The site considered here on FlaF, a flagellar biosynthesis regulatory protein from Hyphomicrobiales, mixes oily and charged side chains on a mostly helical surface. A binder has to cover nonpolar groups without stranding the charges beside them, which pay a price for leaving water. Ours is a nanobody, with binding loops CDR1, CDR2 and CDR3, and both chains are numbered sequentially.

Target: MRSAAQAYKNVSRQTSSPRELEASLLLQAAARLQAVQENWDSDNGARAKLDDALLYNRKLWSVFVGDMADASHPMPRELRQNFLNIGLFVMNHTVTVMSNPQPERLGSLININREIAAGLLGRA

Starting nanobody: EVKLVESGGGLVQPGGSLRLSCAASGSISRFLFVGWYRQTPGKQRDLVADIDIFDNTYYGDSVKGRFTISRDNTKNTVYLQMNSLKPEDTAVYYCYGSSLMSRDYWGQGTQVTVSS

Predicted complex (target, then binder):
Amino acid sequence: MRSAAQAYKNVSRQTSSPRELEASLLLQAAARLQAVQENWDSDNGARAKLDDALLYNRKLWSVFVGDMADASHPMPRELRQNFLNIGLFVMNHTVTVMSNPQPERLGSLININREIAAGLLGRA
Amino acid sequence: EVKLVESGGGLVQPGGSLRLSCAASGSISRFLFVGWYRQTPGKQRDLVADIDIFDNTYYGDSVKGRFTISRDNTKNTVYLQMNSLKPEDTAVYYCYGSSLMSRDYWGQGTQVTVSS
Repeated sequence: MRSAAQAYKNVSRQTSSPRELEASLLLQAAARLQAVQENWDSDNGARAKLDDALLYNRKLWSVFVGDMADASHPMPRELRQNFLNIGLFVMNHTVTVMSNPQPERLGSLININREIAAGLLGRA
Repeated sequence: EVKLVESGGGLVQPGGSLRLSCAASGSISRFLFVGWYRQTPGKQRDLVADIDIFDNTYYGDSVKGRFTISRDNTKNTVYLQMNSLKPEDTAVYYCYGSSLMSRDYWGQGTQVTVSS
């Protein structure tokens, strides 16, 4: 059964827009976290899936943070700083969730990814 | 700062194989997507294949099943294995890397010619 993130990824590949491809990675990470959130009590392997989803999202954000830390990046400095601050939150919150797992704690990570993806898809 | 250099192009007969390599002067693991485009004279560059930071791959319809993309982060190199080559695969092949917000990097290209 195709997830919403997988369907979105397929559409982004068809258009070949760089923004749509970047958004598809963010949405796929959000979908992995949402699936863990929705299946929290019914999945006997839930802790391993939670850790995988959190580390998937953290790897994505580590690339974003590394890229935005490059002063030669063409994005305006204030916007780069906003992305760096979001990345710091994501890194710190990931540690918090891994040490004290609760399904409602995934919501901020899911929402951040969806909001950034929406911006990349031209809603700015 | 990051430079991409392609190699492995050349002349090959229909049905033959080639392997393209793309070496990066910086860390290739920082690209969200890295891969290959190709261009024939007078046309826009077409996406051939790419691979993301999670090793998910994408192939254009005309090459799916015949071409395989792979990446070696320890060698900072991406590869395109091209099998069952056809005359319509003749093009200049460009290595490509993309980071957040459309900061794109391109190699200079390598010619692939498929003819009898």

Every structure here, like every gain, loss or lack of change, is a computational estimate and not a measurement. Each trial mutates the parent sequence, meaning the best design so far.

Problem: What happens in trial 1, with Y58V in CDR2 and L100I and R103P in CDR3?

Solution: The set is predicted to be deleterious. In the parent, binder Y58 rests against target R13, L100 nestles among target E22, F64 and M68, and R103 forms a salt bridge with target D70. The mutant cannot be placed reliably. Proline removes a charge and restricts the backbone, but no single mutation can be blamed.

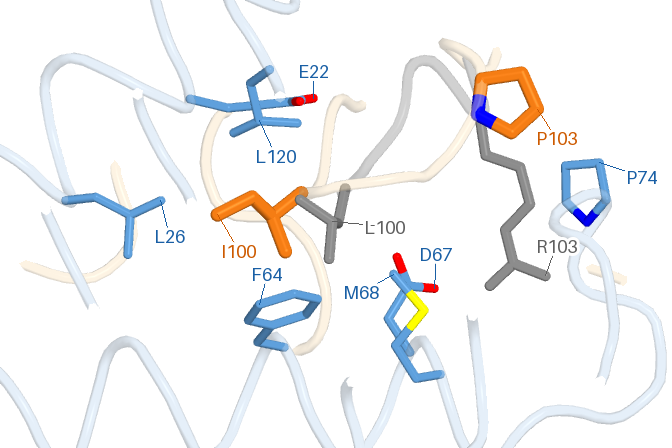
L100I and R103P with target E22, F64, D67 and M68; old side chains are gray, new ones orange and target residues blue. These views use one predicted model apiece and draw its polar contacts as dashes; some don't hold up in repeat predictions, and the text doesn't count them.

Problem: How does trial 2 fare, with D52T in CDR2 and R103W in CDR3?

Solution: This pair is also predicted to be deleterious. Binder D52 originally touches target L25, and the mutant has no dependable placement. Tryptophan cannot replace the salt bridge of binder R103, a possible cost that is not separated from that of D52T.

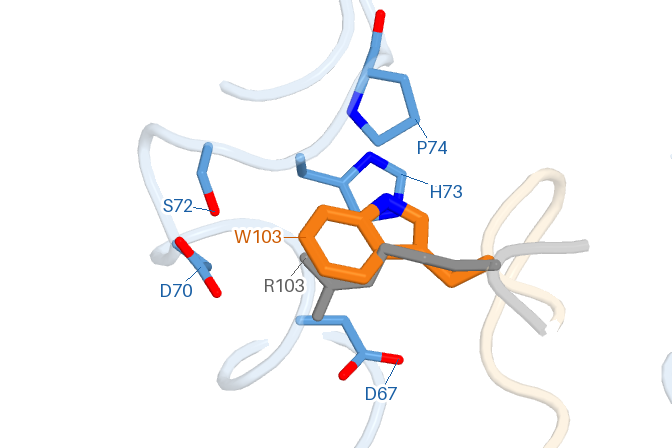
R103W with target D67, D70 and H73.

Problem: Trial 3 makes S99K in CDR3. What does lysine do here?

Solution: It is predicted to be strongly beneficial, and S99K joins the parent sequence. The serine's hydrogen bond to target D67 gives way to a lysine that only grazes target E22 and D67, while binder R103 gains a hydrogen bond to target H73. A positive charge may suit these acidic neighbors, but the contacts, several of which disappear, do not explain so large a gain.

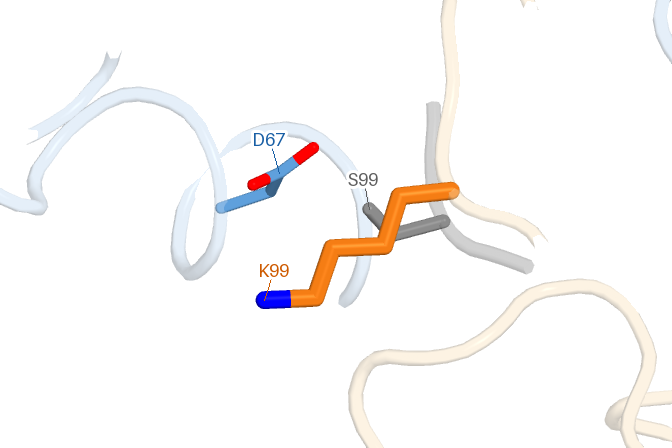
S99K with target D67.

Problem: Can glutamine stand in for aspartate in trial 4, D50Q in CDR2?

Solution: The swap is predicted to be deleterious. Binder D50 forms a salt bridge with target R13, whereas uncharged glutamine merely brushes target L21. Contacts also rearrange in CDR3, where R103 loses a salt bridge it now makes with target D67. The negative charge at position 50 seems to help anchor the nanobody.

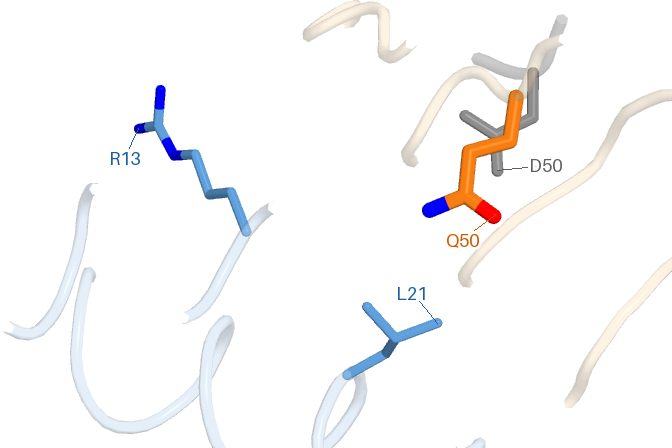
D50Q with target R13 and L21.

Problem: What comes of trial 5, I53M in CDR2?

Solution: The predicted effect is neutral, so the parent stands. Like isoleucine, methionine touches target L60 and V63 and keeps a backbone hydrogen bond to target K59, against which it now also rests. One flexible nonpolar chain apparently serves as well as its branched predecessor.

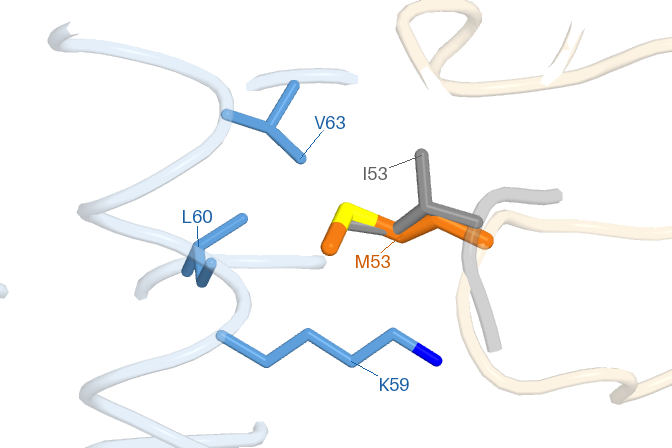
I53M with target K59, L60 and V63.

Problem: Trial 6 combines S98R and L100I in CDR3. What is their effect?

Solution: Together they are predicted to be neutral and are not kept. Binder S98 scarcely reaches target E22, while arginine lies against target P18. Isoleucine at 100 retains most of leucine's contacts, including target F64, M68 and L120, but loses F83. Nearby, binder S102 and R103 give up polar contacts, so gains and losses may cancel.

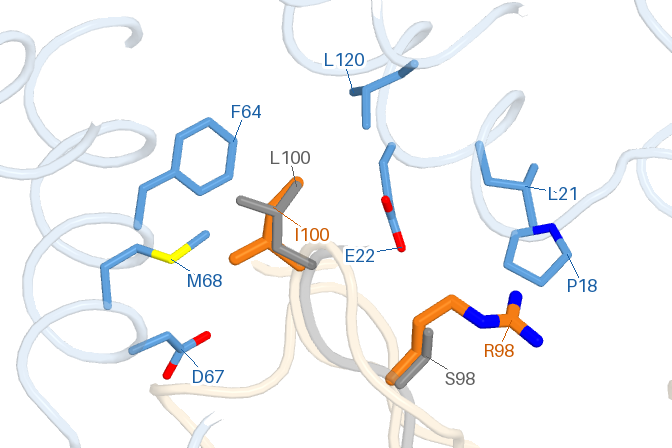
L100I and S98R with target P18, E22, F64, M68 and L120.

Problem: What follows from I53P in CDR2 and M101Y in CDR3 in trial 7?

Solution: The pair is predicted to be beneficial, and both enter the parent sequence. Tyrosine keeps methionine's contacts with target R19 and M75 and its backbone hydrogen bond to target E22, while reaching target M68, L79, F83 and L120 as well. Proline holds on to target K59 and V63 but releases L60. The ring's fuller coverage of a hydrophobic patch is the likelier source of the gain, though it is not tested alone.

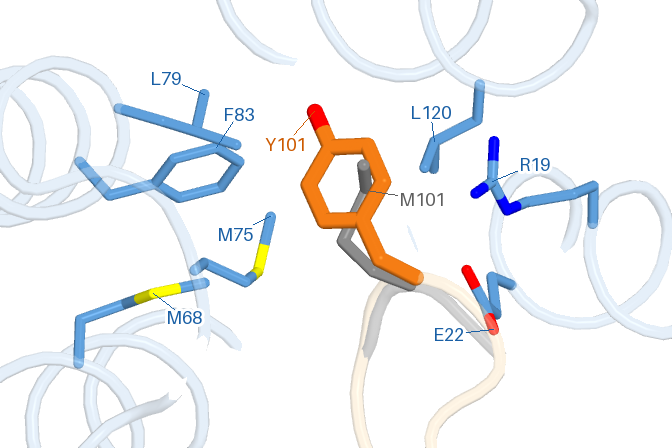
M101Y with target R19, E22, M68, M75, L79, F83 and L120.

Problem: Trial 8 changes all three loops, with L32M, D50Y and K99Y. How does it fare?

Solution: The combination is predicted to be strongly deleterious, and no reliable complex emerges. In the parent, binder L32 contacts target E22, L25 and F64, D50 pairs with target R13, and K99 lies near target acids. Removing both charges could plausibly do harm, but the individual effects are unresolved.

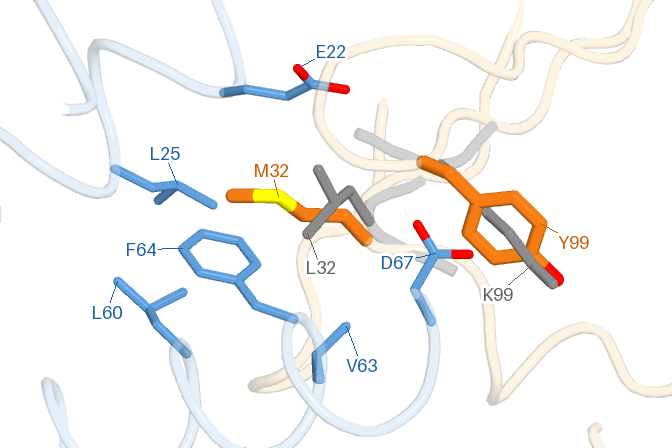
L32M and K99Y with target E22, L25, F64 and D67.

Problem: What does a large aromatic ring do in trial 9, D50W in CDR2?

Solution: Tryptophan is predicted to be strongly deleterious. It trades the salt bridge with target R13 for contact with target L21 and L25, and the nanobody shifts. Binder K99 gains a salt bridge to target D67, but P53 loses its backbone hydrogen bond to target K59. As with glutamine, the missing charge is a likely cause, perhaps compounded here by bulk.

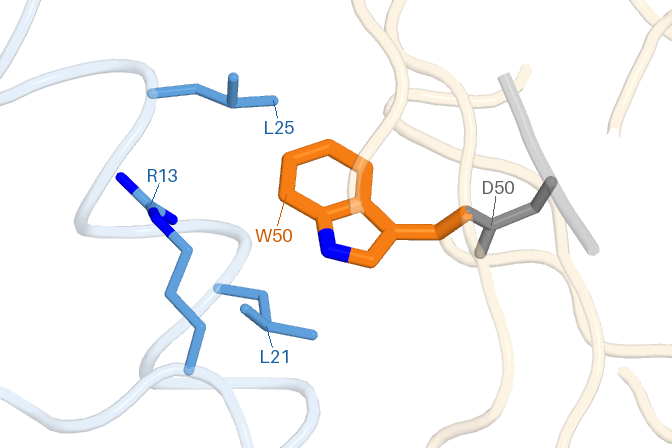
D50W with target R13, L21 and L25.

Problem: Trial 10 brings V34M in CDR1, P53L in CDR2 and D104I in CDR3. What results?

Solution: These mutations are predicted to be beneficial, and all are carried forward. Leucine gives up proline's backbone hydrogen bond to target K59, but adds target L25 and L60 to its contact with V63. Binder position 34 has no persistent contact before or after, and position 104 goes from none to a faint one with target P18. Better nonpolar packing at 53 is a reasonable explanation, without proof that it acts alone.

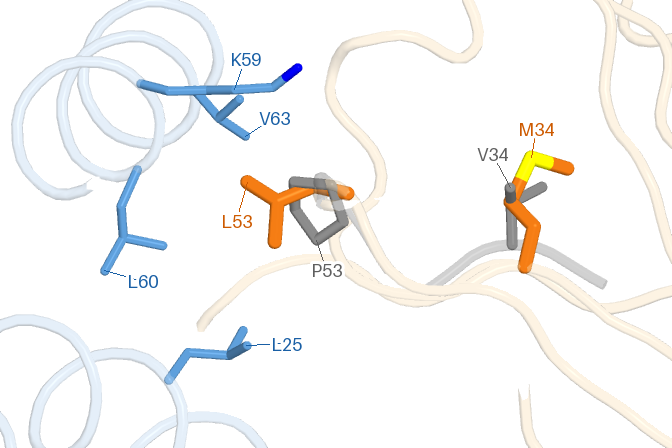
P53L and V34M with target L25, K59, L60 and V63.

Problem: How does tyrosine compare with leucine in trial 11, L53Y in CDR2?

Solution: It is predicted to be strongly deleterious. Tyrosine touches target K59 and V63 but loses L25 and L60, and neighboring binder F54 also parts from L25. This spot accommodates isoleucine, methionine, proline and leucine, so the broad, polar-tipped ring probably fits poorly and disturbs its neighbor.

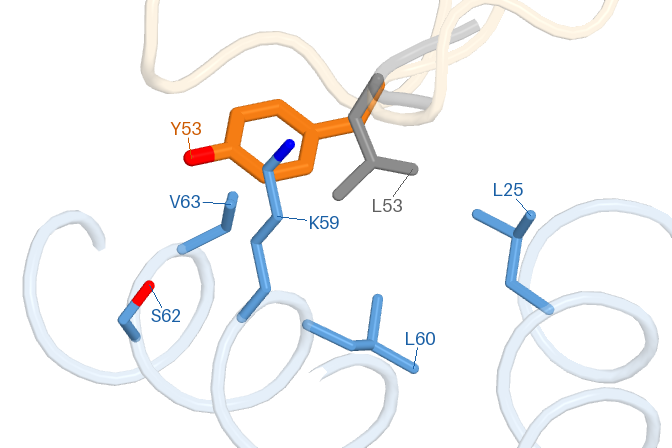
L53Y with target L25, K59, L60 and V63.

Problem: Does moving a branch point matter in trial 12, I104L in CDR3?

Solution: The change is predicted to be neutral, and isoleucine stays. Its faint contact with target P18 vanishes with leucine, suggesting that this contact contributes little.

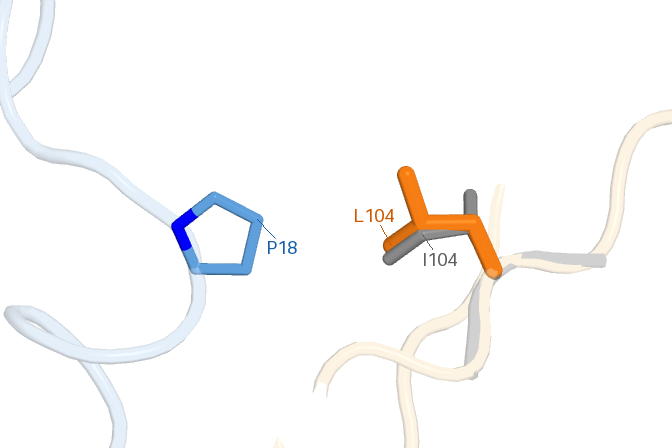
I104L with target P18.

Problem: What do F54I in CDR2 and S102K in CDR3 do in trial 13?

Solution: A strongly deleterious effect is predicted. Binder F54 spans target L25, Y56, K59 and L60, whereas the smaller isoleucine loses both leucines. At 102, serine's hydrogen bond to target R19 is replaced by a positive charge close to that arginine, and binder Y101 loses target R19 and L120. Poorer packing and charge repulsion could each contribute.

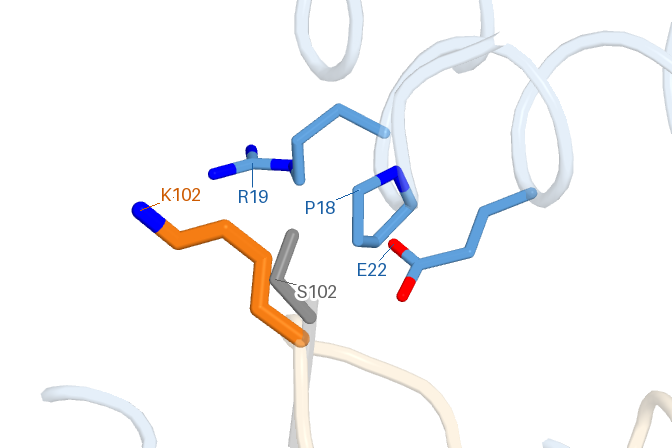
S102K with target P18, R19 and E22.

Problem: What is the effect of trial 14, N56S in CDR2?

Solution: Serine is predicted to be neutral here and is not adopted. Neither residue makes lasting contact with the target, which probably explains why exchanging small polar groups matters little.

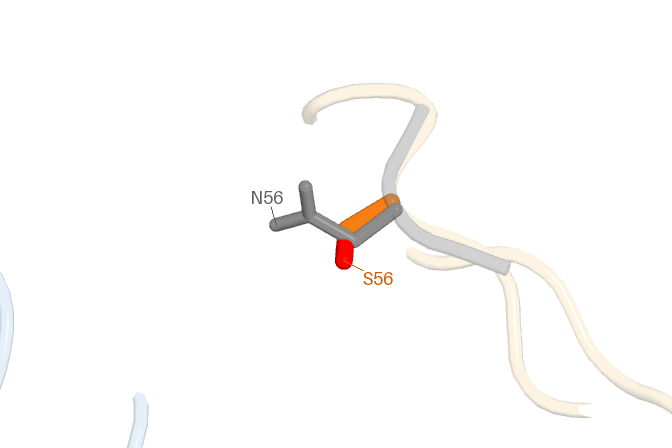
N56S, with no target residue close enough to be drawn.

Problem: Trial 15 pairs F33L in CDR1 with Y101S in CDR3. What happens?

Solution: The two are predicted to be strongly deleterious. Binder F33 normally covers target L21 and L25, and Y101 covers the patch around target M75, F83 and L120. The mutant cannot be positioned with confidence, so its contacts are unknown, but smaller side chains would probably leave both surfaces less well covered.

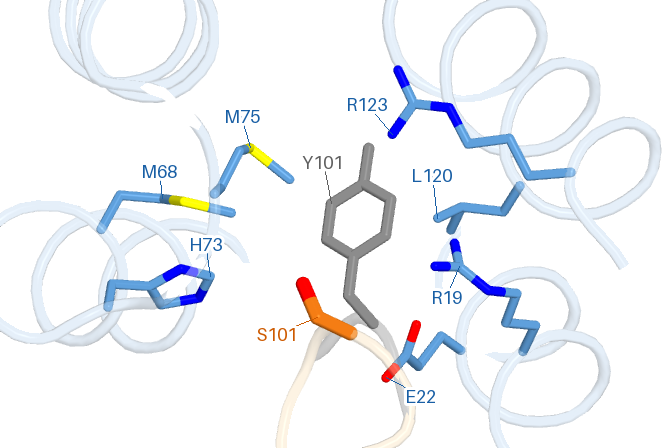
Y101S with target R19, M68, M75 and L120.

Problem: What comes of S29Y and F33A in CDR1 with D50N in CDR2 in trial 16?

Solution: This set is predicted to be deleterious, leaving the parent unchanged. Tyrosine at 29 loses serine's slight contact with target V63, alanine at 33 keeps target L21 but not L25, and asparagine at 50 forfeits the salt bridge to target R13. That last loss echoes the other substitutions at 50, although the blame may be shared.

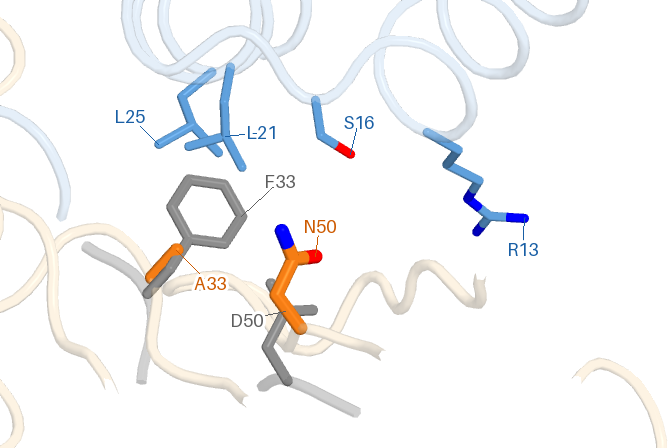
F33A and D50N with target R13, L21 and L25.

The best design overall comes from trial 10 and differs from the start by V34M, I53L, S99K, M101Y and D104I. It is predicted to be far better than the starting nanobody, with a confidently modelled interface.

Final nanobody: EVKLVESGGGLVQPGGSLRLSCAASGSISRFLFMGWYRQTPGKQRDLVADIDLFDNTYYGDSVKGRFTISRDNTKNTVYLQMNSLKPEDTAVYYCYGSKLYSRIYWGQGTQVTVSS

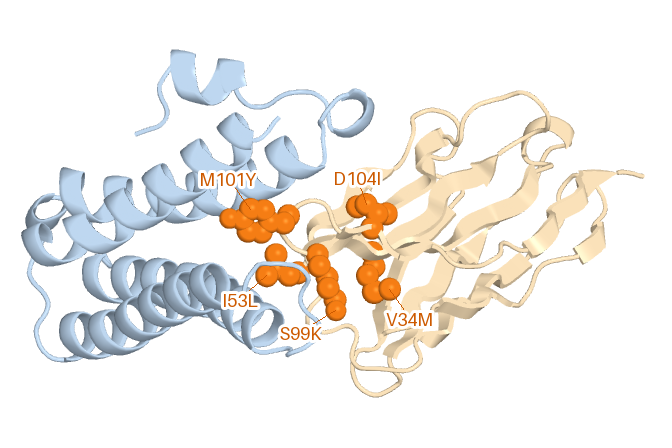
The whole final complex, with the target pale blue, the binder pale orange and side chains that differ from the start as orange spheres.

For this target, the predictions favor two hydrophobic regions flanked by matched polar groups. In one, binder L32, F33, L53 and F54 cover target L21, L25, L60, V63 and F64, with an aliphatic side chain at 53 and, on evidence from combined mutations, aromatic rings at 33 and 54. In the other, an aliphatic residue at binder 100 and tyrosine at 101 cover target M68, M75, F83 and L120.

Around these, the predictions favor aspartate at binder 50 for target R13, serine at 102 for target R19, arginine at 103 near target D67 and H73, and lysine at 99, whose benefit is clearer than its mechanism. Binder positions 56 and 104 tolerate the conservative swaps tried. They argue against removing the charge at 50 or placing tyrosine at 53 and, less directly, against shrinking the aromatic side chains or setting a positive charge beside target R19.